Student: The target is UPF0248 protein ENU69_11220 from a Candidatus Bathyarchaeota archaeon: MGRLRIRDILNEIKWSGKYRISDIEIYFISRDHRNNVEKVLFTDISELRPGSIIIRKNHEEKYIPHHRIVRIAKISGEVIWSKQST

The starting nanobody, numbered sequentially, is: EVQLQASGGGLVQPGGSLRLSCAASGIIVSSVSMSWYRQAPGKQREVVATITSDGSTTYQDSVEGRFTISRDMAKNTVYLQMNSLKPEDTAVYFCNALEYRGILLDYWGQGTQVTVSS

Predicted complex (target, then binder):
């Protein structure tokens, strides 16, 4: 309904000046069928793309489509965005 | 029913060490994201360390190099080894599990008190 798309939230976090980006975490599901939940810092993002993000950490590069992102939250635990529950 | 039981807190002098344990039931610790959070009096709860299902770890900057998160899959338990403790580490420490099963579910344990004072 009034939910923002992940692209809009990610751009707001990066460009709005309203957030301390060092405090933001991105939760995503892995590719495998176990539905494992992984987490990175917003500052690990090297590129925001229209349908995905590129993560660079520990000399590794990872391509994460937006549909695998399930939560964006502050390190305090405050949820900024979460995938809609059914 | 998912239950997380944190233990191992106590009173310790600066420079000392403690090991916290989080025993889990109702989930498998290797299939979820497990985190330690802490909350000092009058402050917001904050994440300290996380171990994801693939074994990758992340730490808050203030504890990196001093704290180590690990797990024992045979005991279905997650640990936080805390070395070189400082007064600012004084807090209640909580264990958290983050599970995805078509929806995202958070589970929280009761806290264990860590007090670092001279």
């Amino acid at each position: 309904m009034g939910r923002l798309r992940i692209r809009d939230i990610l751009n707001e976090i990066k460009w709005s000046g309203k957030y301390r980006i060092s405090d933001i975490e991105i939760y995503f599901i892995s590719r495998d069928h176990r539905n494992n939940v992984e987490k990175v810092l917003f500052t690990d993002i090297s590129e925001l793309r229209p349908g995905s993000i590129i993560i660079r950490k520990n000399h590794e590069e990872k391509y994460i489509p937006h549909h695998r992102i399930v939560r964006i939250a502050k390190i305090s635990g405050e949820v900024i965005w979460s995938k809609q529950s059914t | 029913e998912v239950q997380l039981q944190a233990s191992g807190g106590g009173l310790v002098q600066p420079g000392g060490s403690l090991r916290l344990s989080c025993a889990a039931s109702g989930i498998i610790v290797s299939s979820v994201s497990m985190s330690w959070y802490r909350q000092a009096p009058g402050k917001q709860r904050e994440v300290v360390a996380t171990i994801t299902s693939d074994g990758s770890t992340t730490y808050q900057d203030s504890v990196e190099g001093r704290f180590t998160i690990s797990r024992d899959m045979a005991k279905n338990t997650v640990y936080l080894q805390m070395n070189s403790l400082k007064p600012e580490d004084t807090a209640v420490y909580f264990c958290n599990a983050l599970e995805y099963r078509g929806i995202l579910l958070d589970y929280w344990g009761q806290g264990t008190q860590v007090t670092v004072s001279s």

All structures and outcomes here are computed predictions, with no experiment behind them.

The first candidate is T52→H in the binder's CDR2, where threonine rests against the target's E38. What happens?

Tutor: The modelled interface deteriorates, and the nanobody has no reliable placement on the target. The histidine ring may need more room than this site offers. The starting design remains the current lead.

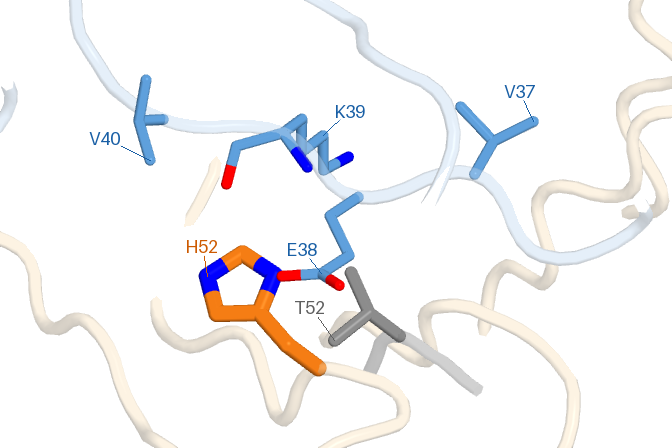
T52→H near target V37, E38 and K39, with the old side chain gray, the new one orange and target residues blue. Dashes in these pictures mark polar contacts in a single prediction; some don't hold up in repeat predictions, and the text doesn't count them.

Student: In CDR3, L104 lies against the target's V70 and R71. What does L104→T do?

Tutor: It makes the modelled interface deteriorate, leaving the pose uncertain. Shorter and more polar, threonine probably cannot cover the valine and the arginine's hydrocarbon stem as leucine does.

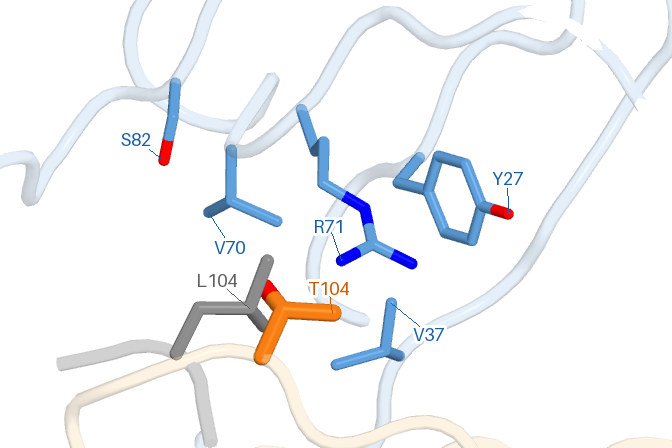
L104→T beside target V37, V70 and R71.

Student: What about T52→W, replacing the CDR2 threonine next to target E38 with a large aromatic?

Tutor: The modelled interface deteriorates here too. No dependable contacts can be assigned, but the shared result with histidine suggests that rings fit poorly at this position.

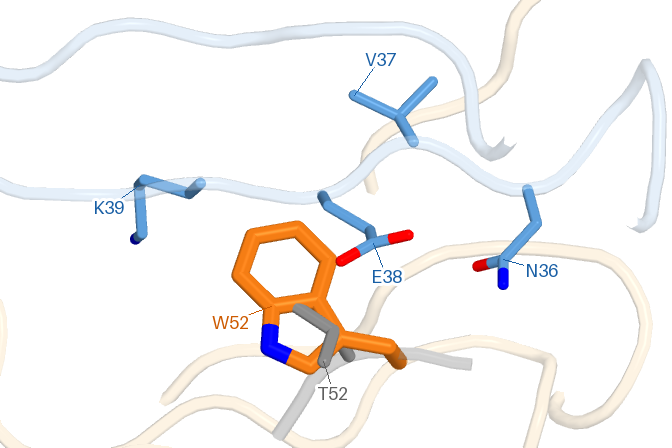
T52→W with target N36, V37, E38 and K39.

Student: And L104→W, enlarging the CDR3 side chain that meets target V70 and R71?

Tutor: Again the modelled interface deteriorates, with no clear docking arrangement. Tryptophan offers more nonpolar surface, but its rigid rings may not fit where leucine does.

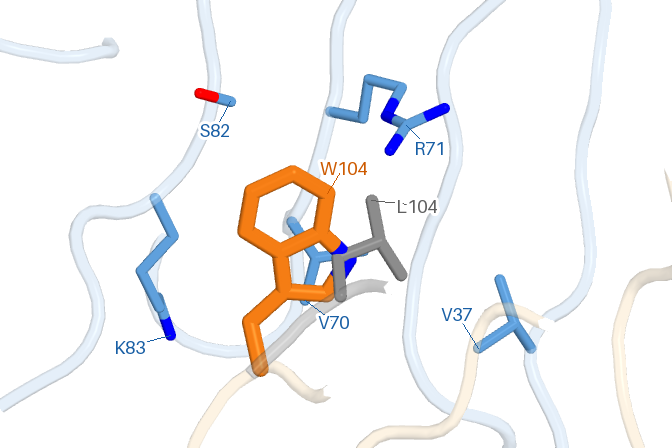
L104→W near target V70, R71 and K83.

Student: Y100 in CDR3 touches the target's I29, N35 and V70. How does Y100→F fare?

Tutor: Although only a hydroxyl is removed, the modelled interface deteriorates and the pose becomes doubtful. That group may suit the partly polar surroundings, but it has no hydrogen bond to the target in the current lead, so the contacts leave this unexplained.

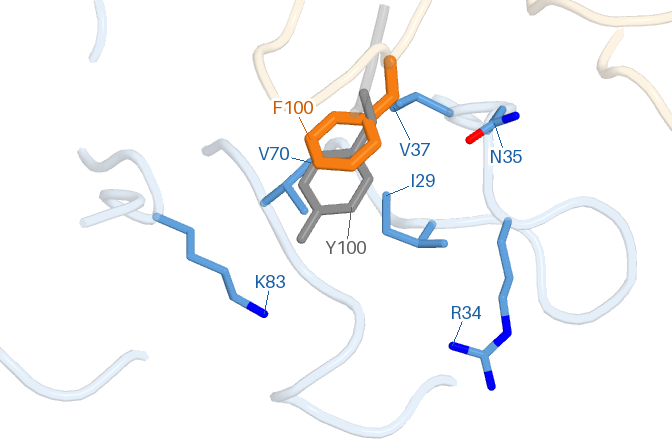
Y100→F among target I29, N35, V70 and K83.

Student: The next candidate combines T58→Y in CDR2 with L98→S and D106→I in CDR3. On the target, T58 grazes K39 and K57, L98 contacts Y27 and V37, and D106 forms a salt bridge with R71. What is the result?

Tutor: The modelled interface deteriorates, and no trustworthy pose emerges. Giving up both a nonpolar contact and a charge pair is a plausible cause, though these effects cannot be separated from that of the added tyrosine.

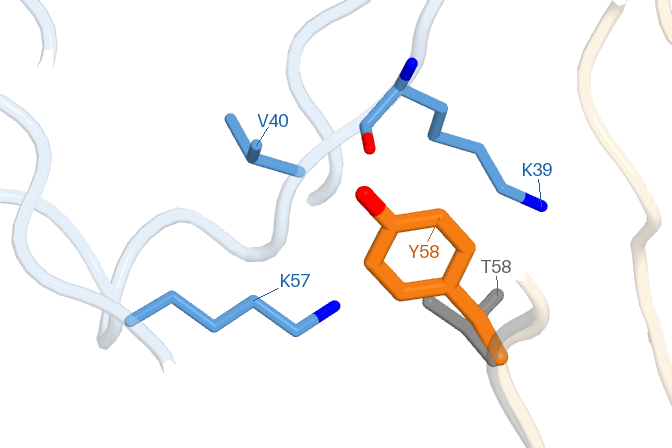
T58→Y near target K39, V40 and K57, with the variant laid onto the earlier design's pose.

Student: Suppose the CDR3 leucine against target V70 and R71 becomes glutamine, L104→Q?

Tutor: Then the modelled interface deteriorates, with the binder's position unresolved. Glutamine has enough reach, but its polar amide is probably a poor replacement for leucine's nonpolar tip.

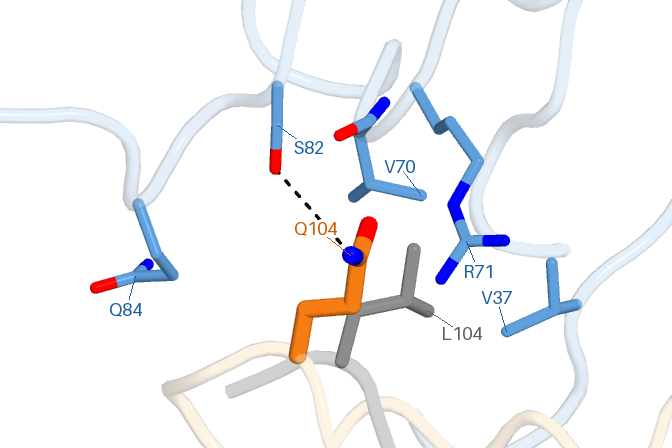
L104→Q alongside target V70, R71 and Q84.

Student: T50 in CDR2 touches target K39 and hydrogen-bonds to it. What follows from T50→Q?

Tutor: The modelled interface holds about level, so the current lead stays. The pose shifts, and Q50 hydrogen-bonds to the backbone of K39. Binder S35 also gains a hydrogen bond to K39, while binder L98 and Y100 reach target K39 and V37, respectively. Binder L104 loses target V70, and the gains and losses seem to cancel.

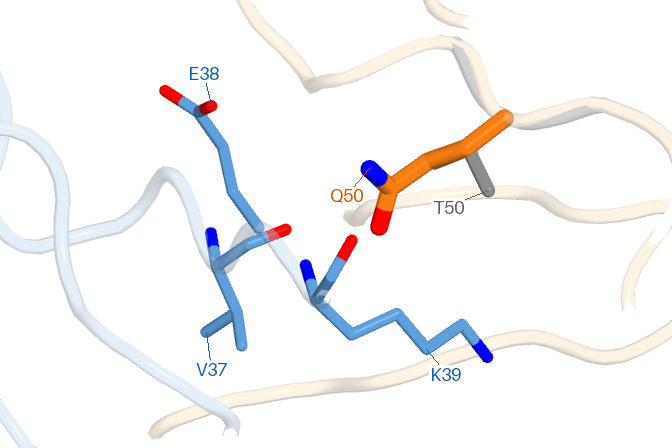
T50→Q near target V37, E38 and K39, with the old binder laid onto the new pose.

Student: L104→F puts a nonpolar ring at the CDR3 contact with target V70 and R71. How does that compare?

Tutor: The modelled interface deteriorates and lacks a convincing pose. With threonine, tryptophan and glutamine also disfavored, the site appears to need leucine's shape as well as its hydrophobicity.

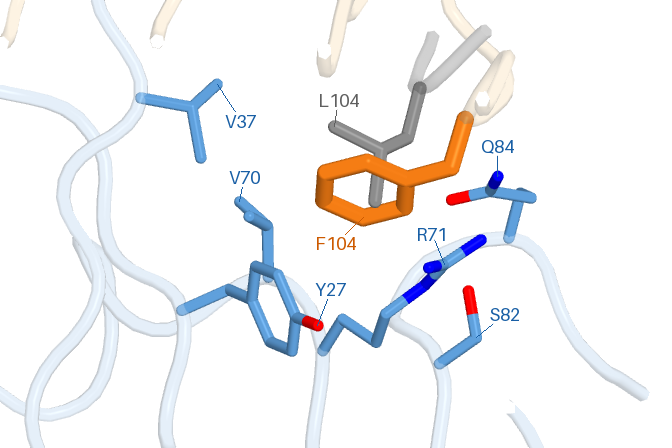
L104→F with target Y27, V37, V70 and R71.

Student: What about L98→I, Y100→D and L104→F together in CDR3? The original leucine at 98 meets target Y27 and V37, the tyrosine meets I29, N35 and V70, and the other leucine meets V70 and R71.

Tutor: Together they make the modelled interface deteriorate, and the new contacts are uncertain. L104→F is already unfavorable alone, and aspartate would put a charge beside nonpolar target residues, but each mutation's share is unknown.

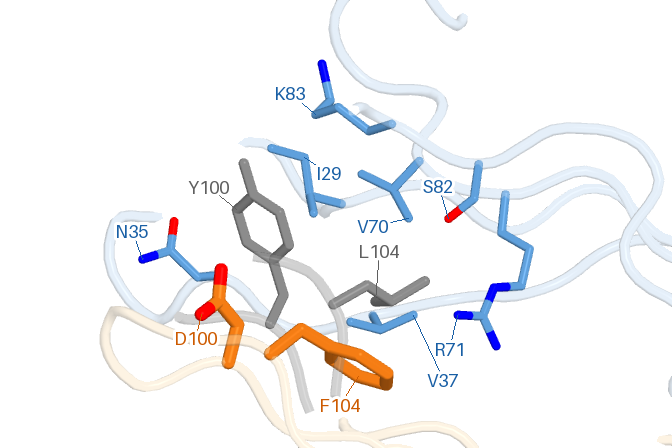
L104→F and Y100→D near target I29, N35, V70 and R71, with the variant laid onto the earlier design's pose.

Student: Another candidate has S53→R in CDR2, plus E99→I and I103→G in CDR3. S53 touches and hydrogen-bonds to target N36, E99 has no consistent partner, and I103 leans on target S85. What is predicted?

Tutor: A deterioration of the modelled interface, without a settled pose. Arginine may crowd the serine's site, while glycine removes a side chain and may loosen the loop. No single mutation can be blamed, and the starting design is still the current lead.

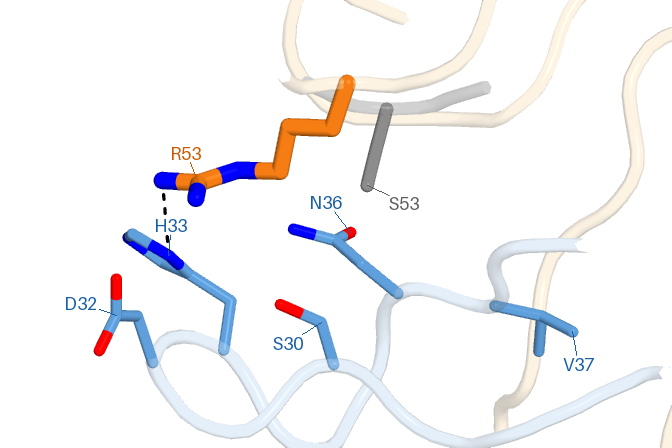
S53→R near target D32, H33 and N36.

Student: In CDR1, S33 sits against target V37. What does S33→I bring?

Tutor: The modelled interface improves greatly, and this candidate becomes the current lead. I33 contacts both Y27 and V37, probably covering a hydrophobic target patch that serine leaves exposed. In the binder's framework, Y37 now meets target S76, and R45 hydrogen-bonds to that serine's backbone. Binder Y100 also gains target V37. Meanwhile, target E38 loses its contact with binder T52 and its closeness to binder D54, which may relieve repulsion between the two acids.

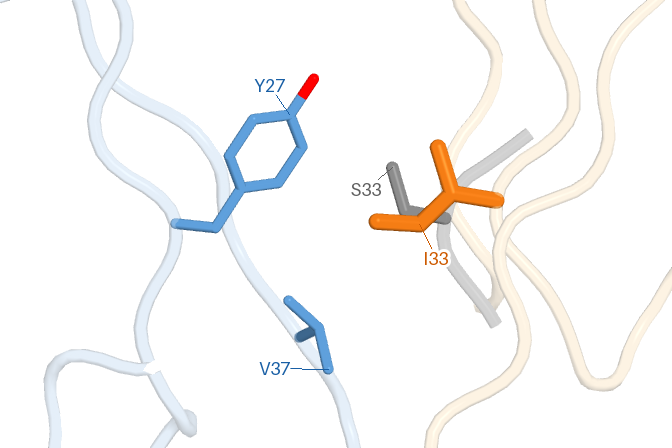
S33→I beside target Y27 and V37.

Student: With I33 in place, L98 in CDR3 contacts target Y27. How about L98→M?

Tutor: The modelled interface improves, so M98 joins I33 in the current lead. Methionine touches the same Y27. Its flexible chain may settle more comfortably against the ring, though the contacts alone do not explain the gain.

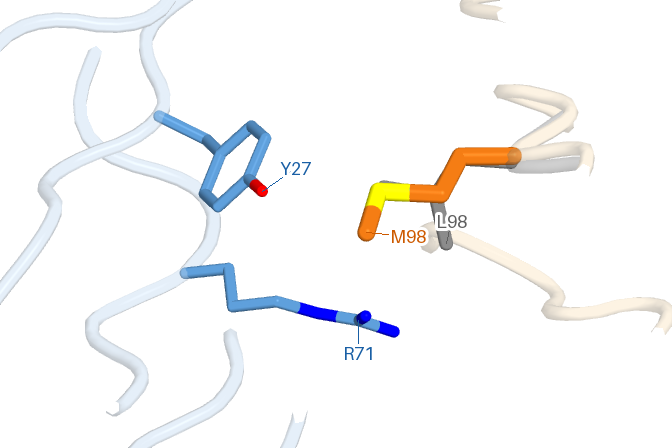
L98→M with target Y27 and R71.

Student: And if that methionine against target Y27 turns polar, with M98→N?

Tutor: The modelled interface is about as good as before, and M98 is kept. N98 only brushes target Y27, V37 and R71. Binder I33 picks up target E38 and K39, and binder S35 hydrogen-bonds to K39. However, binder Y37 loses target G77, and binder S53 loses its hydrogen bond to N36. The new contacts may compensate, so a hydrophobic residue at 98 does not look essential.

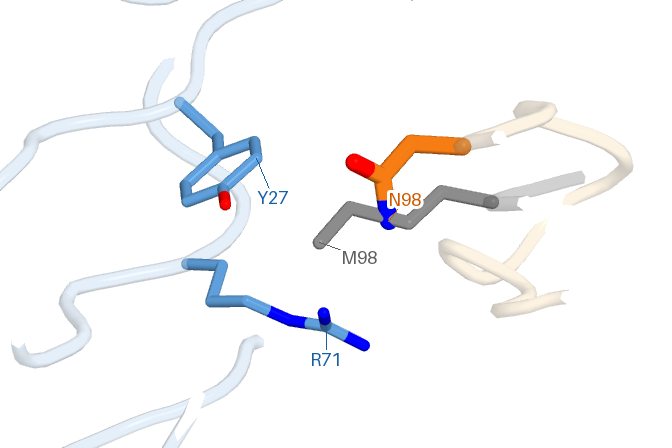
M98→N near target Y27 and R71.

Student: Next come I33→M in CDR1, D54→S in CDR2 and L105→D in CDR3. I33 covers target Y27 and V37, while D54 just skims target N36 and L105 skims target R71. How does the combination do?

Tutor: It improves the modelled interface, and all three mutations enter the current lead. M33 spans target Y27, V37, E38 and K39, whereas S54 and D105 have no lasting target contact. Binder Y100 gains a hydrogen bond to target K83 and lets go of V37. Methionine's longer reach is a plausible explanation, but the two charge changes could also contribute.

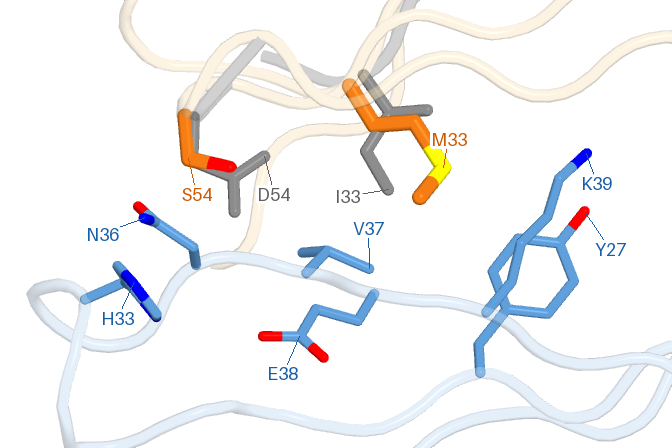
I33→M and D54→S with target Y27, N36, V37, E38 and K39.

Student: D106 in CDR3 forms a salt bridge with target R71. What happens with D106→Y?

Tutor: The modelled interface deteriorates sharply. Tyrosine lies against R71 but cannot pair with its charge. Binder Y100 also loses its hydrogen bond to target K83, and binder I103 and L104 lose target Q84 and Y27, respectively. This suggests that the salt bridge helps position the whole loop, and D106 stays.

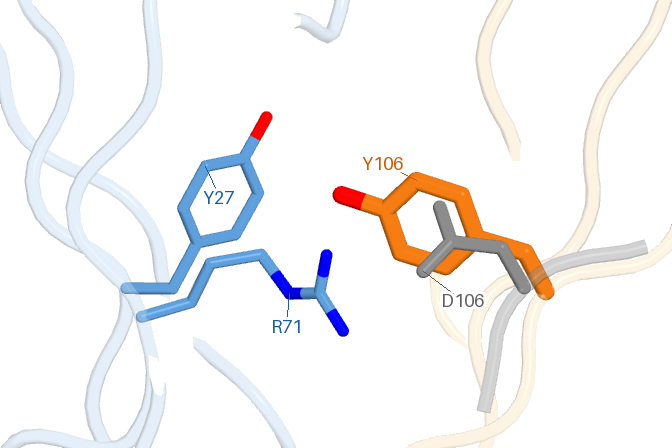
D106→Y beside target Y27 and R71.

Student: S53 in CDR2 hydrogen-bonds to target N36. What is the effect of S53→G?

Tutor: The modelled interface is essentially unchanged, and the current lead keeps serine. Glycine makes only glancing contact with N36, so that hydrogen bond seems to contribute little, perhaps because water can replace it.

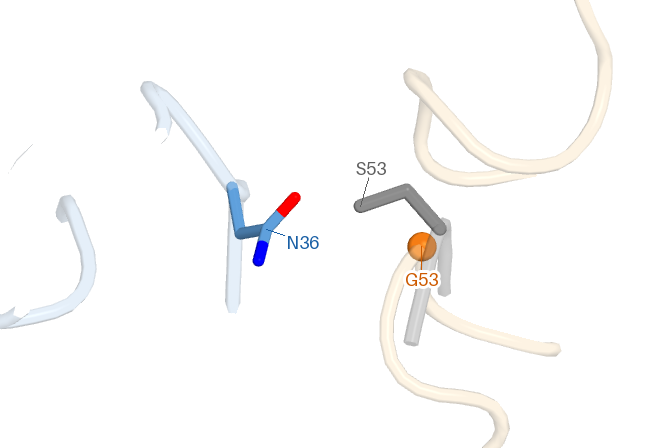
S53→G next to target N36.

Student: M33 in CDR1 reaches across target Y27, V37, E38 and K39. What if M33→S restores the original residue?

Tutor: There is a large deterioration in the modelled interface, so methionine stays. Serine scarcely reaches V37. Binder Y100 regains target V37 but loses its hydrogen bond to K83, and binder L104 loses target Y27. Like S33→I, this points to the value of a sizeable nonpolar side chain here, though it does not test methionine against isoleucine.

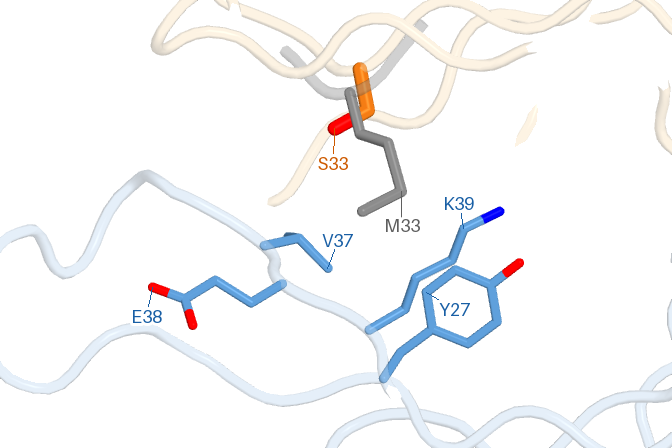
M33→S among target Y27, V37, E38 and K39.

Student: In the current lead, T52 of CDR2 only grazes target V37. How does T52→W fare in this setting?

Tutor: The modelled interface deteriorates markedly. Tryptophan does lie against target E38 and K39, so the contacts offer no obvious explanation. Since rings at 52 also fare poorly in the starting design, accommodating their bulk may cost more than the extra contact returns.

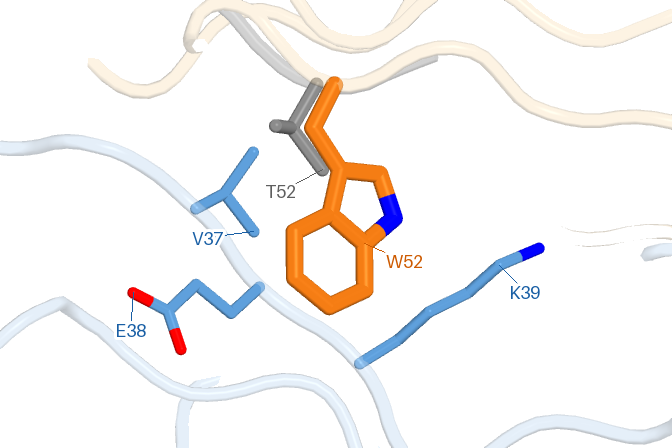
T52→W alongside target V37, E38 and K39.

Student: Which design is best overall?

Tutor: The one carrying S33→M, D54→S, L98→M and L105→D. Its modelled interface improves greatly over the start and is predicted with confidence.

Its sequence is: EVQLQASGGGLVQPGGSLRLSCAASGIIVSSVMMSWYRQAPGKQREVVATITSSGSTTYQDSVEGRFTISRDMAKNTVYLQMNSLKPEDTAVYFCNAMEYRGILDDYWGQGTQVTVSS

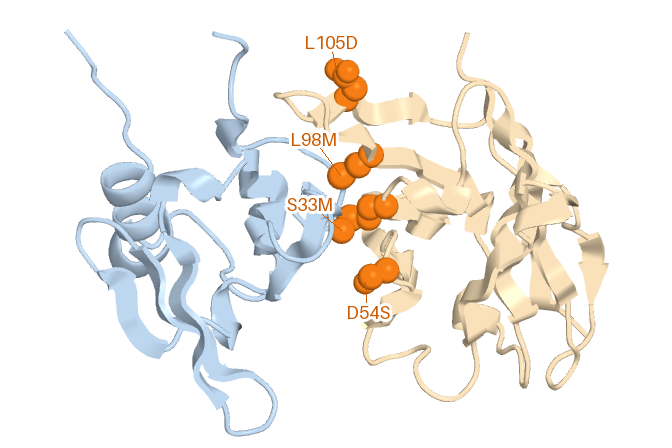
The whole final complex, with the target pale blue, the binder pale orange and side chains that differ from the start as orange spheres.

Student: What does this target want from a binder?

Tutor: The predictions favor nonpolar coverage of the target's strands around Y27 and V37, above all by methionine or isoleucine at binder position 33. In CDR3, they favor tyrosine at 100, which meets target I29, N35 and V70 and hydrogen-bonds to K83. They also favor leucine at 104 against target Y27, V37 and R71, and aspartate at 106 to pair with R71.

The binder's framework residues Y37, R45 and V47 hold the target loop from I75 to G77, although no candidate tests them. There is some latitude elsewhere in the binder: methionine is preferred to leucine at 98, yet asparagine does about as well as methionine, and glutamine at 50 or glycine at 53 changes little.

The predictions argue against serine at 33, bulky rings at 52, removing the hydroxyl at 100, polar or aromatic replacements at 104, and giving up the salt bridge at 106.